Substitutions in an antibody Fv against a Shewanella ferredoxin-type protein

The target was a 2Fe-2S ferredoxin-type domain-containing protein from Shewanella.

Target sequence: MLSMFSAKAVSLTINDTLVVEQASVKQTVLASALAADIVFPHYCQVGSCGACRCQLVSGEVKQLTDSAYVLSAKAIAQGMILACQSVPKSAINIKVNLRQRQLADEPQE

Starting Fv, numbered sequentially along each chain: VH: QVQLVQSGAEVKKPGASVKVSCKAFGYTDTISFIHWVRQAPGQGLEWVGWISDDDDFTRYAQKFQGRVTMTRDTSISTAYMELSRLRSDDTAVYYCARLEFHAGEISMSWGQGTMVTVSS VL: DIQMTQSPSSVSASVGDRVTIACQASQYIYNILNWYQQRPGKAPQLLIYAARSLSSGVPSRFSGSGSGTDFTLTINSLQPEDFATYYCQQGFSPYRTFGGGTKLEIK

Predicted complex (target, then binder):
Amino acid sequence: MLSMFSAKAVSLTINDTLVVEQASVKQTVLASALAADIVFPHYCQVGSCGACRCQLVSGEVKQLTDSAYVLSAKAIAQGMILACQSVPKSAINIKVNLRQRQLADEPQE
Amino acid sequence: QVQLVQSGAEVKKPGASVKVSCKAFGYTDTISFIHWVRQAPGQGLEWVGWISDDDDFTRYAQKFQGRVTMTRDTSISTAYMELSRLRSDDTAVYYCARLEFHAGEISMSWGQGTMVTVSS
Amino acid sequence: DIQMTQSPSSVSASVGDRVTIACQASQYIYNILNWYQQRPGKAPQLLIYAARSLSSGVPSRFSGSGSGTDFTLTINSLQPEDFATYYCQQGFSPYRTFGGGTKLEIK
Repeated sequence: MLSMFSAKAVSLTINDTLVVEQASVKQTVLASALAADIVFPHYCQVGSCGACRCQLVSGEVKQLTDSAYVLSAKAIAQGMILACQSVPKSAINIKVNLRQRQLADEPQE
Repeated sequence: QVQLVQSGAEVKKPGASVKVSCKAFGYTDTISFIHWVRQAPGQGLEWVGWISDDDDFTRYAQKFQGRVTMTRDTSISTAYMELSRLRSDDTAVYYCARLEFHAGEISMSWGQGTMVTVSS
Repeated sequence: DIQMTQSPSSVSASVGDRVTIACQASQYIYNILNWYQQRPGKAPQLLIYAARSLSSGVPSRFSGSGSGTDFTLTINSLQPEDFATYYCQQGFSPYRTFGGGTKLEIK
């Protein structure tokens, strides 16, 4: 039964469509996404760059570091978390931009 | 791929302010920081600060606190760095840079640099 | 602030040589260390992130090693385009700092 504790997991839903059914309660949200072969934005993995920011839509997380160093108070109040520094405490739903977006158009010629 | 294009060279007198722009072109998969890094002639790189390209949140190196302001205008994909109360040792090339994450790979885009000369 | 100390400040080498450059952090930064190359008159370019990972398009002759406080950049079989200045930079703190640089010159 020791494997049951190490396999204890919750559902992680990303953008309403991607489901990680076995997100460990002992691993970060980022680690669980990467283990499920989801290409999730990240760089530093220590909470210093903000690349892994995502919105916690429902559920609860334990935060490993103070996200206020890289996220504004407004973003935090609106549910922004750092996936690399957040561990699920329940089933959670998150939103993250995984799609390419356009910046300024380059001039033609 | 992201391309960063900066405003042109500036010549300023001590006590003035300068505002350098950094316009981003192309496509990105990430929400990132836009970093500002300067380099005095013949010297090494010095980090000035960053601004988040998601909102207006900033962090500045301690030596620039109270003299630097970083802003952005999302409608034109442009970040700005303004440095006030200029002195001769602010003479440097100022670079903007942005981390890119694409298909699991990390790269960084750099502007071409903006020479700011503060002459007495 | 986290102080980054590079050594040597300059090195002379020939094409084909193997060169190593050291970088030491004033506190533990795990593996959150970048290396940059700057050719004369050009903007810096990211070579290595997370101490060991090559940035997109960087040739395999570049490698990084180390963790904690002591880091090394190695260039195997030096090429003419590798004569440049190299900087380390910690990304562990939200307040980034660079090393002083190492200038690699042709012998």

Every structure and effect described here came from a computed prediction of the complex, not from measurement.

1. VH W50L ranked far lower than the starting design. The CDR-H2 tryptophan had rested against target V70, and with leucine the Fv could not be placed reliably, so there were no new contacts to read. The broad indole may have both covered the valine and supported the neighbouring loops, which a smaller side chain would do less well.

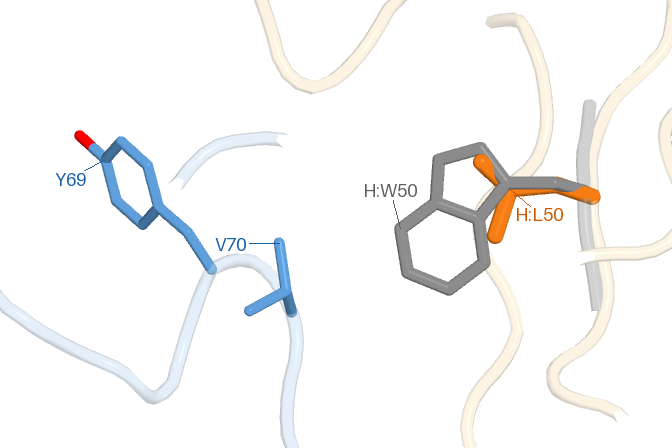
VH W50L beside target Y69 and V70, with the old side chain in gray, the new one in orange and target residues in blue. The close-ups each come from a single predicted structure, whose polar contacts are dashed; a bond that most other predictions lack is treated as absent in the text.

2. VH D55Q was expected to reduce affinity sharply. The aspartate, also in CDR-H2, had formed a hydrogen bond with target S72, and the mutant gave no dependable pose. Glutamine can still hydrogen bond, so its extra length or missing charge was the likelier problem.

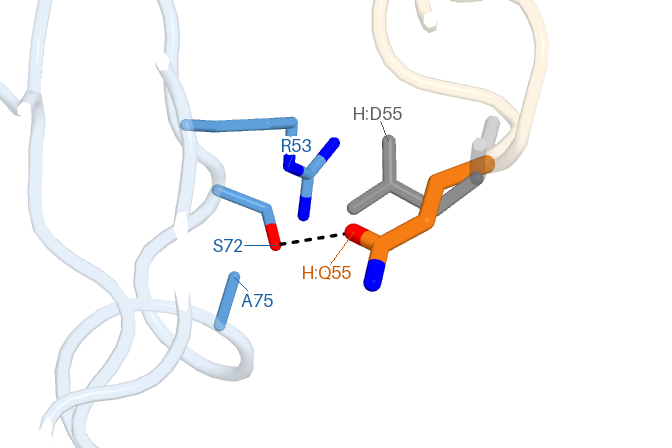
VH D55Q with target R53, S72 and A75.

3. The double mutant VH T28S/D54E ranked worse than the start. In CDR-H1, serine kept the main-chain hydrogen bond to target R101 but lost threonine's packing against R101 and L103, and the bond from the VH T30 backbone to R101 also disappeared. In CDR-H2, glutamate preserved the salt bridge to target R53. The contacts pointed to a loosened CDR-H1, although the two substitutions were not separated.

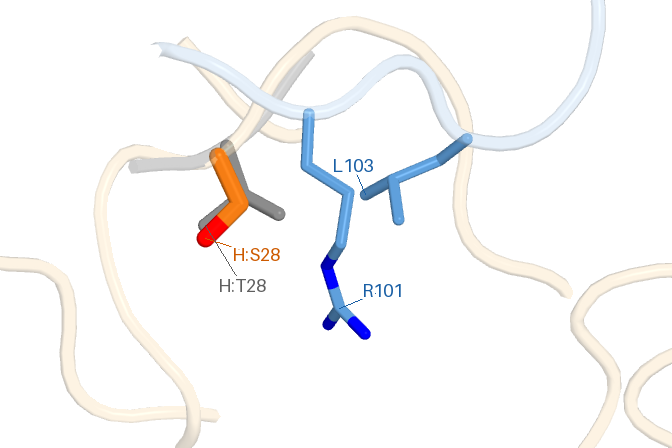
VH T28S with target R101 and L103.

4. VH G26S/T30D was expected to hurt badly. Both CDR-H1 residues had worked through their backbones, G26 bonding to the main chain of target L103 and A104, and T30 to target R101. The mutant's placement was too uncertain to interpret. Losing glycine's flexibility or adding a charge could each have disturbed the way this loop lay along the target's C-terminal tail.

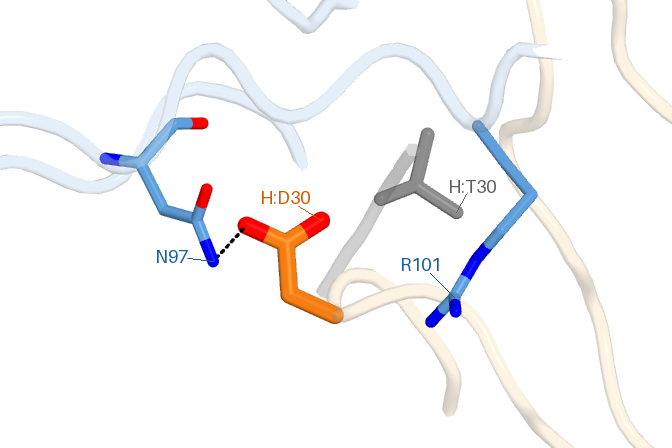
VH T30D with target N97 and R101.

5. VH I31L left the ranking essentially unchanged. Leucine lay against target R53 as isoleucine had, suggesting that this CDR-H1 contact did not depend on where the side chain branched. The substitution was not kept.

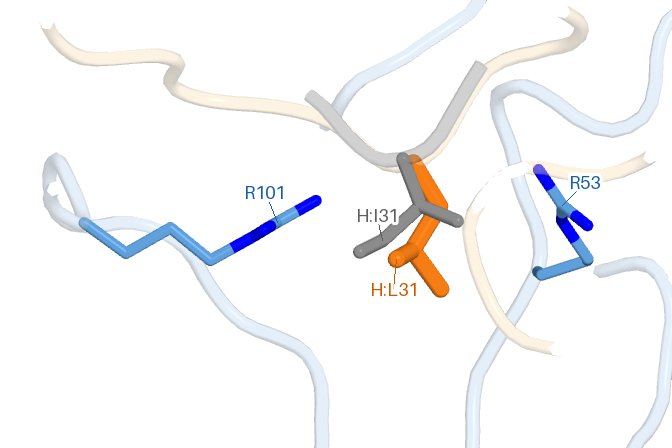
VH I31L with target R53 and R101.

6. With VL N34I, the Fv ranked about level with the start. The CDR-L1 asparagine had hydrogen bonded to target Y43, whereas isoleucine only grazed that residue. The bond apparently added little, as can happen when polar groups must give up water to pair. The starting Fv remained the working design.

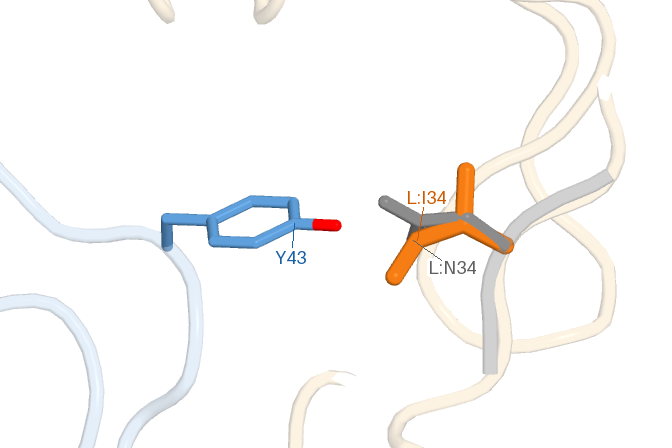
VL N34I beside target Y43.

7. VH T28D/W50F ranked far worse. T28 had bonded to the backbone of target R101 and packed against R101 and L103, while W50 had covered target V70. No trustworthy pose emerged for the mutant. This fitted the earlier suggestion that VH position 50 needed a full indole, but the new aspartate could also have been responsible.

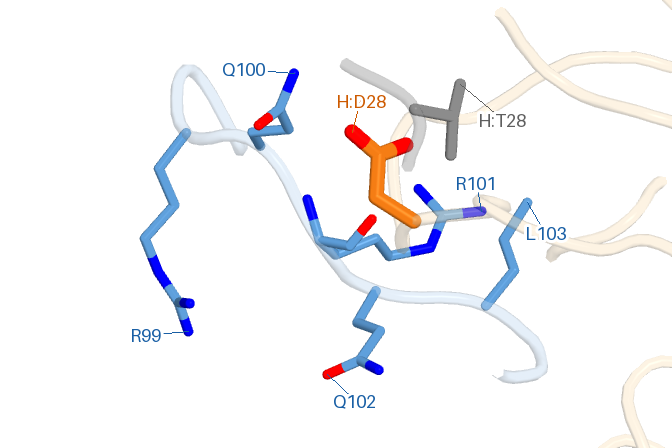
VH T28D, laid onto the earlier design's pose, with target R99 through L103.

8. VL P94V was expected to enhance affinity. The CDR-L3 proline had touched target Y69 and V70, and valine kept Y69 while exchanging V70 for S48. Elsewhere, VH Y27 lost its packing against target Q100. A branched side chain on a less constrained backbone may have fitted better between the two target segments. This mutant became the working design.

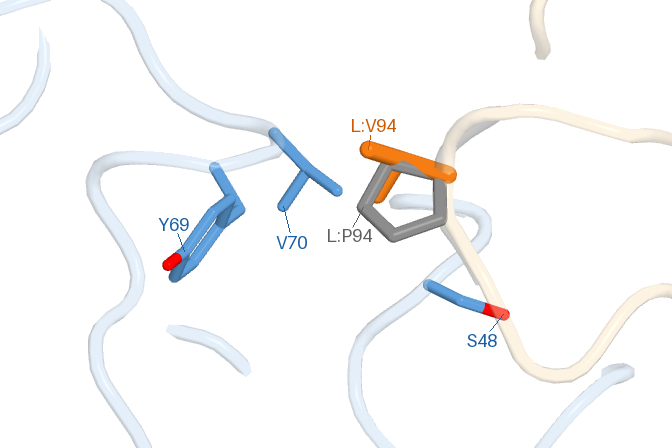
VL P94V with target S48, Y69 and V70.

9. VL I32L ranked lower than the new working design. Both side chains packed against target C44 and V46 from CDR-L1, so the contacts did not explain the drop. Isoleucine's branching close to the backbone may simply have matched this cysteine-rich target loop better.

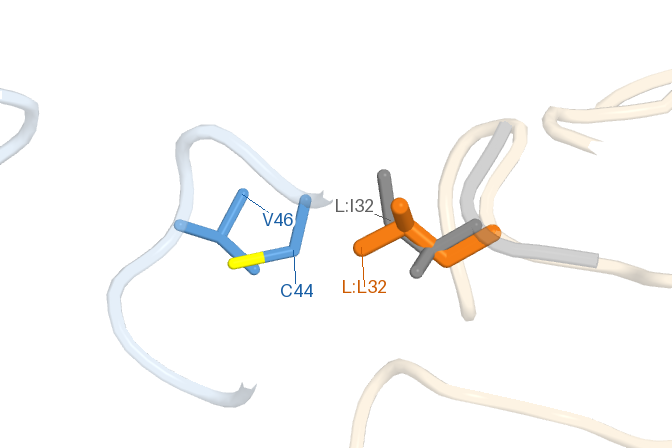
VL I32L with target C44 and V46.

10. VL I32L/F92Y was also expected to hurt. Leucine again met target C44 and V46. In CDR-L3, tyrosine lacked phenylalanine's packing against target V46 and showed a backbone hydrogen bond to target S48. Since I32L had ranked lower by itself, the loss could not be pinned on the tyrosine.

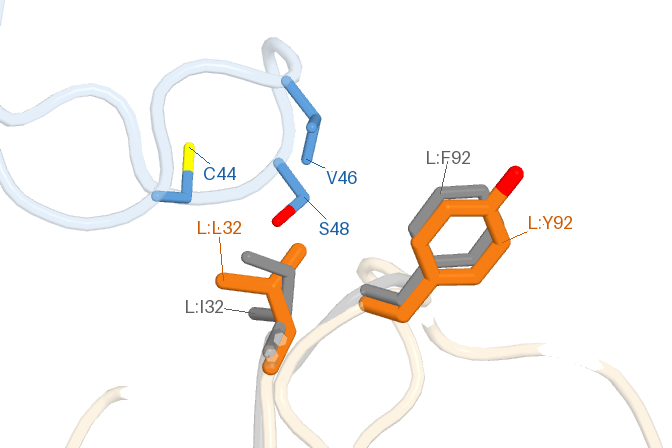
VL I32L/F92Y with target C44, V46 and S48.

11. The combination VH D54E/VL Y30K ranked higher and became the working design. Glutamate retained the salt bridge to target R53, though not the packing that aspartate had made there. In CDR-L1, the tyrosine had made no consistent target contact, and lysine just brushed target Q45 and V46. These small changes did not clearly explain the gain, and neither substitution was tested alone.

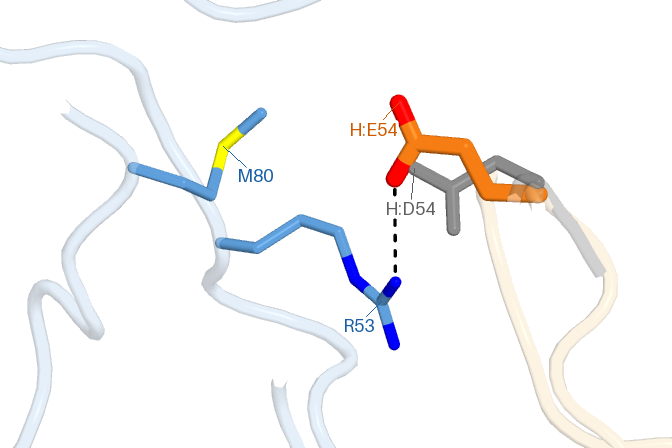
VH D54E with target R53 and M80.

12. VH F33V was expected to reduce affinity. The CDR-H1 phenylalanine had spanned target C49 and V70, whereas valine scarcely reached C49. VL Y49 also lost its packing against target Y43, although VH D29 gained a hydrogen bond to target Q100. Valine was probably too short for the site and offered no polar interaction in exchange.

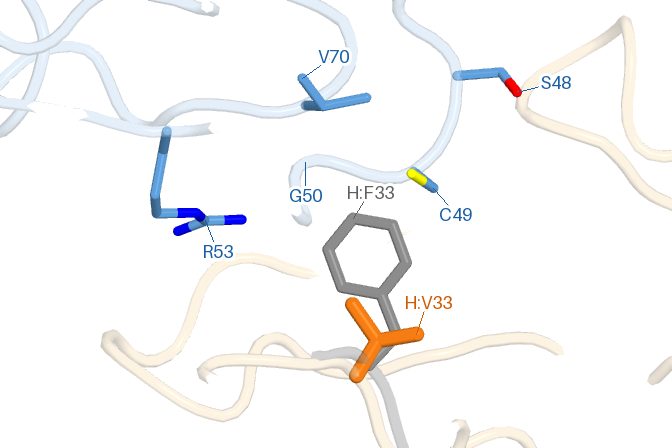
VH F33V with target S48, C49, G50, R53 and V70.

13. On its own, VL F92Y made no appreciable difference to the ranking. Tyrosine sat against target V46 as phenylalanine had, and VH D29 picked up a hydrogen bond to target Q100. The hydroxyl seemed tolerated, which supported VL I32L as the liability in the earlier pair. The working design kept phenylalanine.

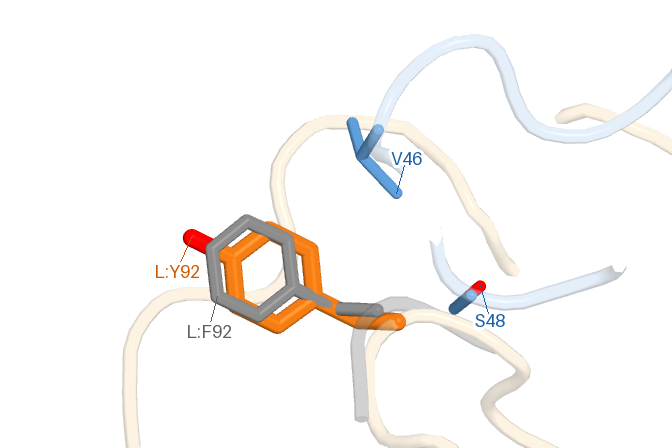
VL F92Y with target V46 and S48.

14. VH T28S/F33Q ranked better and was carried forward. Glutamine replaced the ring's packing against target C49 and V70 with a hydrogen bond to the C49 backbone. Serine this time kept all of threonine's contacts with target R101 and L103 and added a side-chain hydrogen bond to R101. Nearby, VH I31 gained contact with target P41 and A51, and VH E54 went from a salt bridge with target R53 to packing against it. VH R59 lost its bond to target A68, and VH L99 its contact with target Y43. Glutamine plausibly supplied the reach and polarity that valine had lacked, but the credit belonged to the pair.

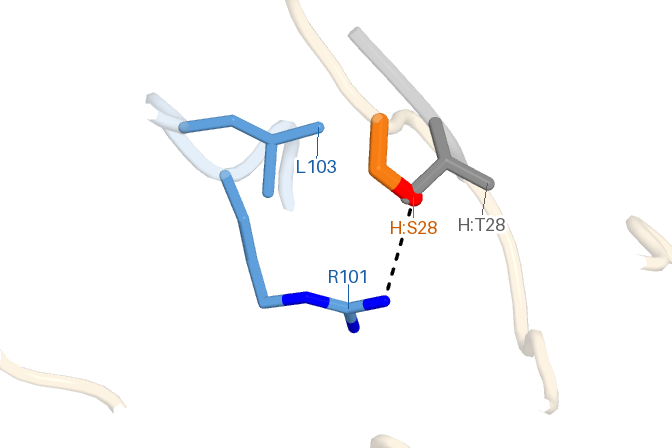
VH T28S with target R101 and L103.

15. VH F57A/H102G ranked about the same as the working design and was not adopted. In CDR-H2, alanine kept contact with target L71 and S72 but gave up Y69 and V70. In CDR-H3, glycine preserved histidine's main-chain bond to target H42. VH D55 gained packing against target S72 and VH R59 regained its bond to target A68, while VH S28 and T30 lost contacts with target L103 and R101, respectively. Either the two rings contributed little or gains offset the losses.

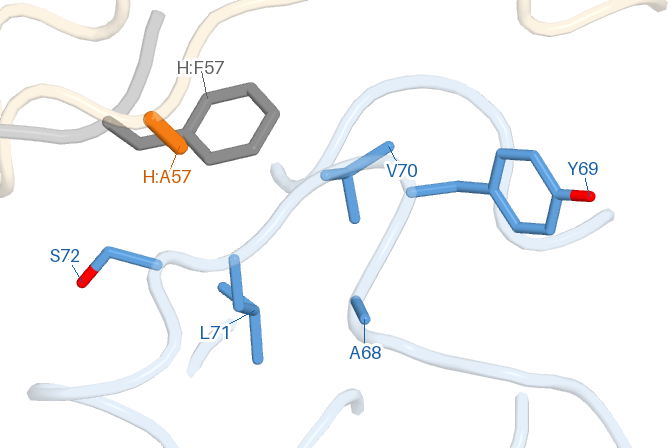
VH F57A with target A68 through S72.

16. VH E54Q/VL I32Y ranked far lower. Glutamine still lay against target R53 but could not form the salt bridge that E54 by then made with target R101, and the VH T30 backbone lost its bond to R101 too. Tyrosine kept isoleucine's contacts with target C44 and V46, reached Y43 and hydrogen bonded to the C44 backbone. Despite those additions, the lost charge, the extra bulk at a shape-sensitive position, or both apparently cost more.

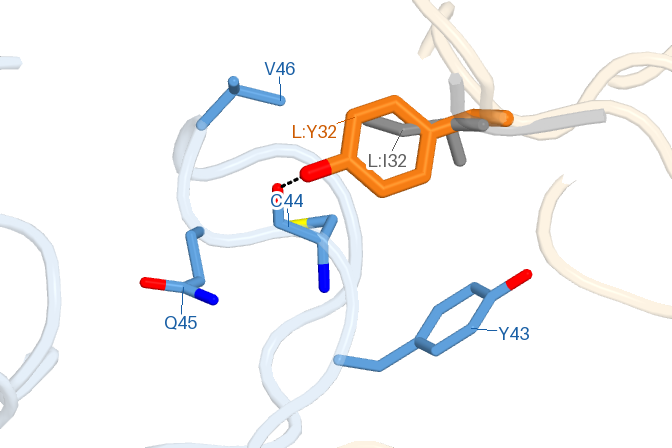
VL I32Y with target Y43, C44, Q45 and V46.

17. VH I31N/VL N34V was expected neither to help nor to hurt. Asparagine stayed against target R53 and traded packing with target P41 and A51 for a hydrogen bond to the A51 backbone. Valine lost the bond to target Y43 and made only glancing contact, much as isoleucine had there. VH D29 switched from packing to hydrogen bonding with target Q100, and VH R98 gained contact with target L103. The exchanges seemed to balance, and neither substitution was kept.

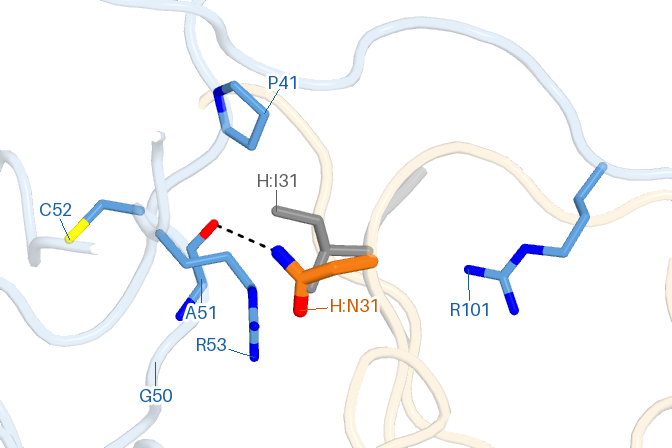
VH I31N with target P41, A51, R53 and neighbouring residues.

The best design overall was mutant 14, which carried VH T28S/F33Q/D54E and VL Y30K/P94V. It ranked far higher than the start, and its interface was predicted with confidence.

Final sequence: VH: QVQLVQSGAEVKKPGASVKVSCKAFGYSDTISQIHWVRQAPGQGLEWVGWISDEDDFTRYAQKFQGRVTMTRDTSISTAYMELSRLRSDDTAVYYCARLEFHAGEISMSWGQGTMVTVSS VL: DIQMTQSPSSVSASVGDRVTIACQASQYIKNILNWYQQRPGKAPQLLIYAARSLSSGVPSRFSGSGSGTDFTLTINSLQPEDFATYYCQQGFSVYRTFGGGTKLEIK

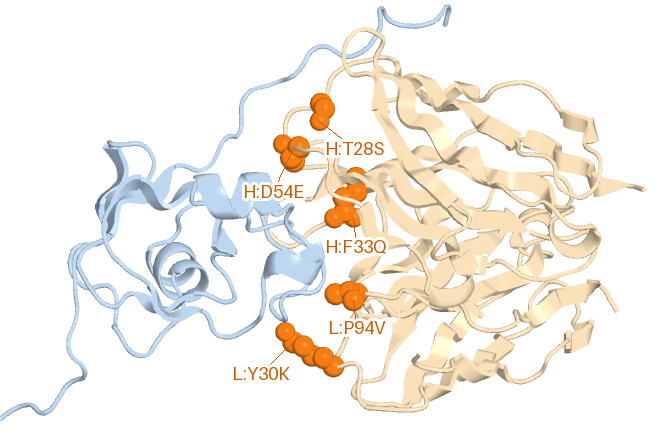
The final complex, with the target in pale blue, the Fv in pale orange and the side chains that differ from the start as orange spheres.

Taken together, the predictions favored a binder that paired its backbone with the target's tail, with VH A24, G26 and S28 running along target R101 to A104. They also favored acidic CDR-H2 side chains facing the target's arginines: in the final model, VH E54 paired with target R101, and VH D55 with target R53 and S72. The large aromatic VH W50 covered target V70.

Around the target's cysteine-rich loop, the preferred residues were isoleucine at VL 32 against target C44 and V46, phenylalanine or tyrosine at VL 92 against V46, and valine at VL 94 between target S48 and Y69. That valine was the only gain traced to a single substitution. Long polar side chains that reached the loop's backbone were favored as members of pairs, with VH Q33 bonding to target C49 and VL K30, in the final model, to target C44.

VH 31 and VL 34 tolerated the changes tried, as did VH 57 and 102 when changed together. The predictions argued against leucine at VH 50 or VL 32, valine at VH 33 and glutamine at VH 55. They also strongly disfavored VH G26S/T30D, VH T28D/W50F and VH E54Q/VL I32Y, although the blame within each pair remained unresolved.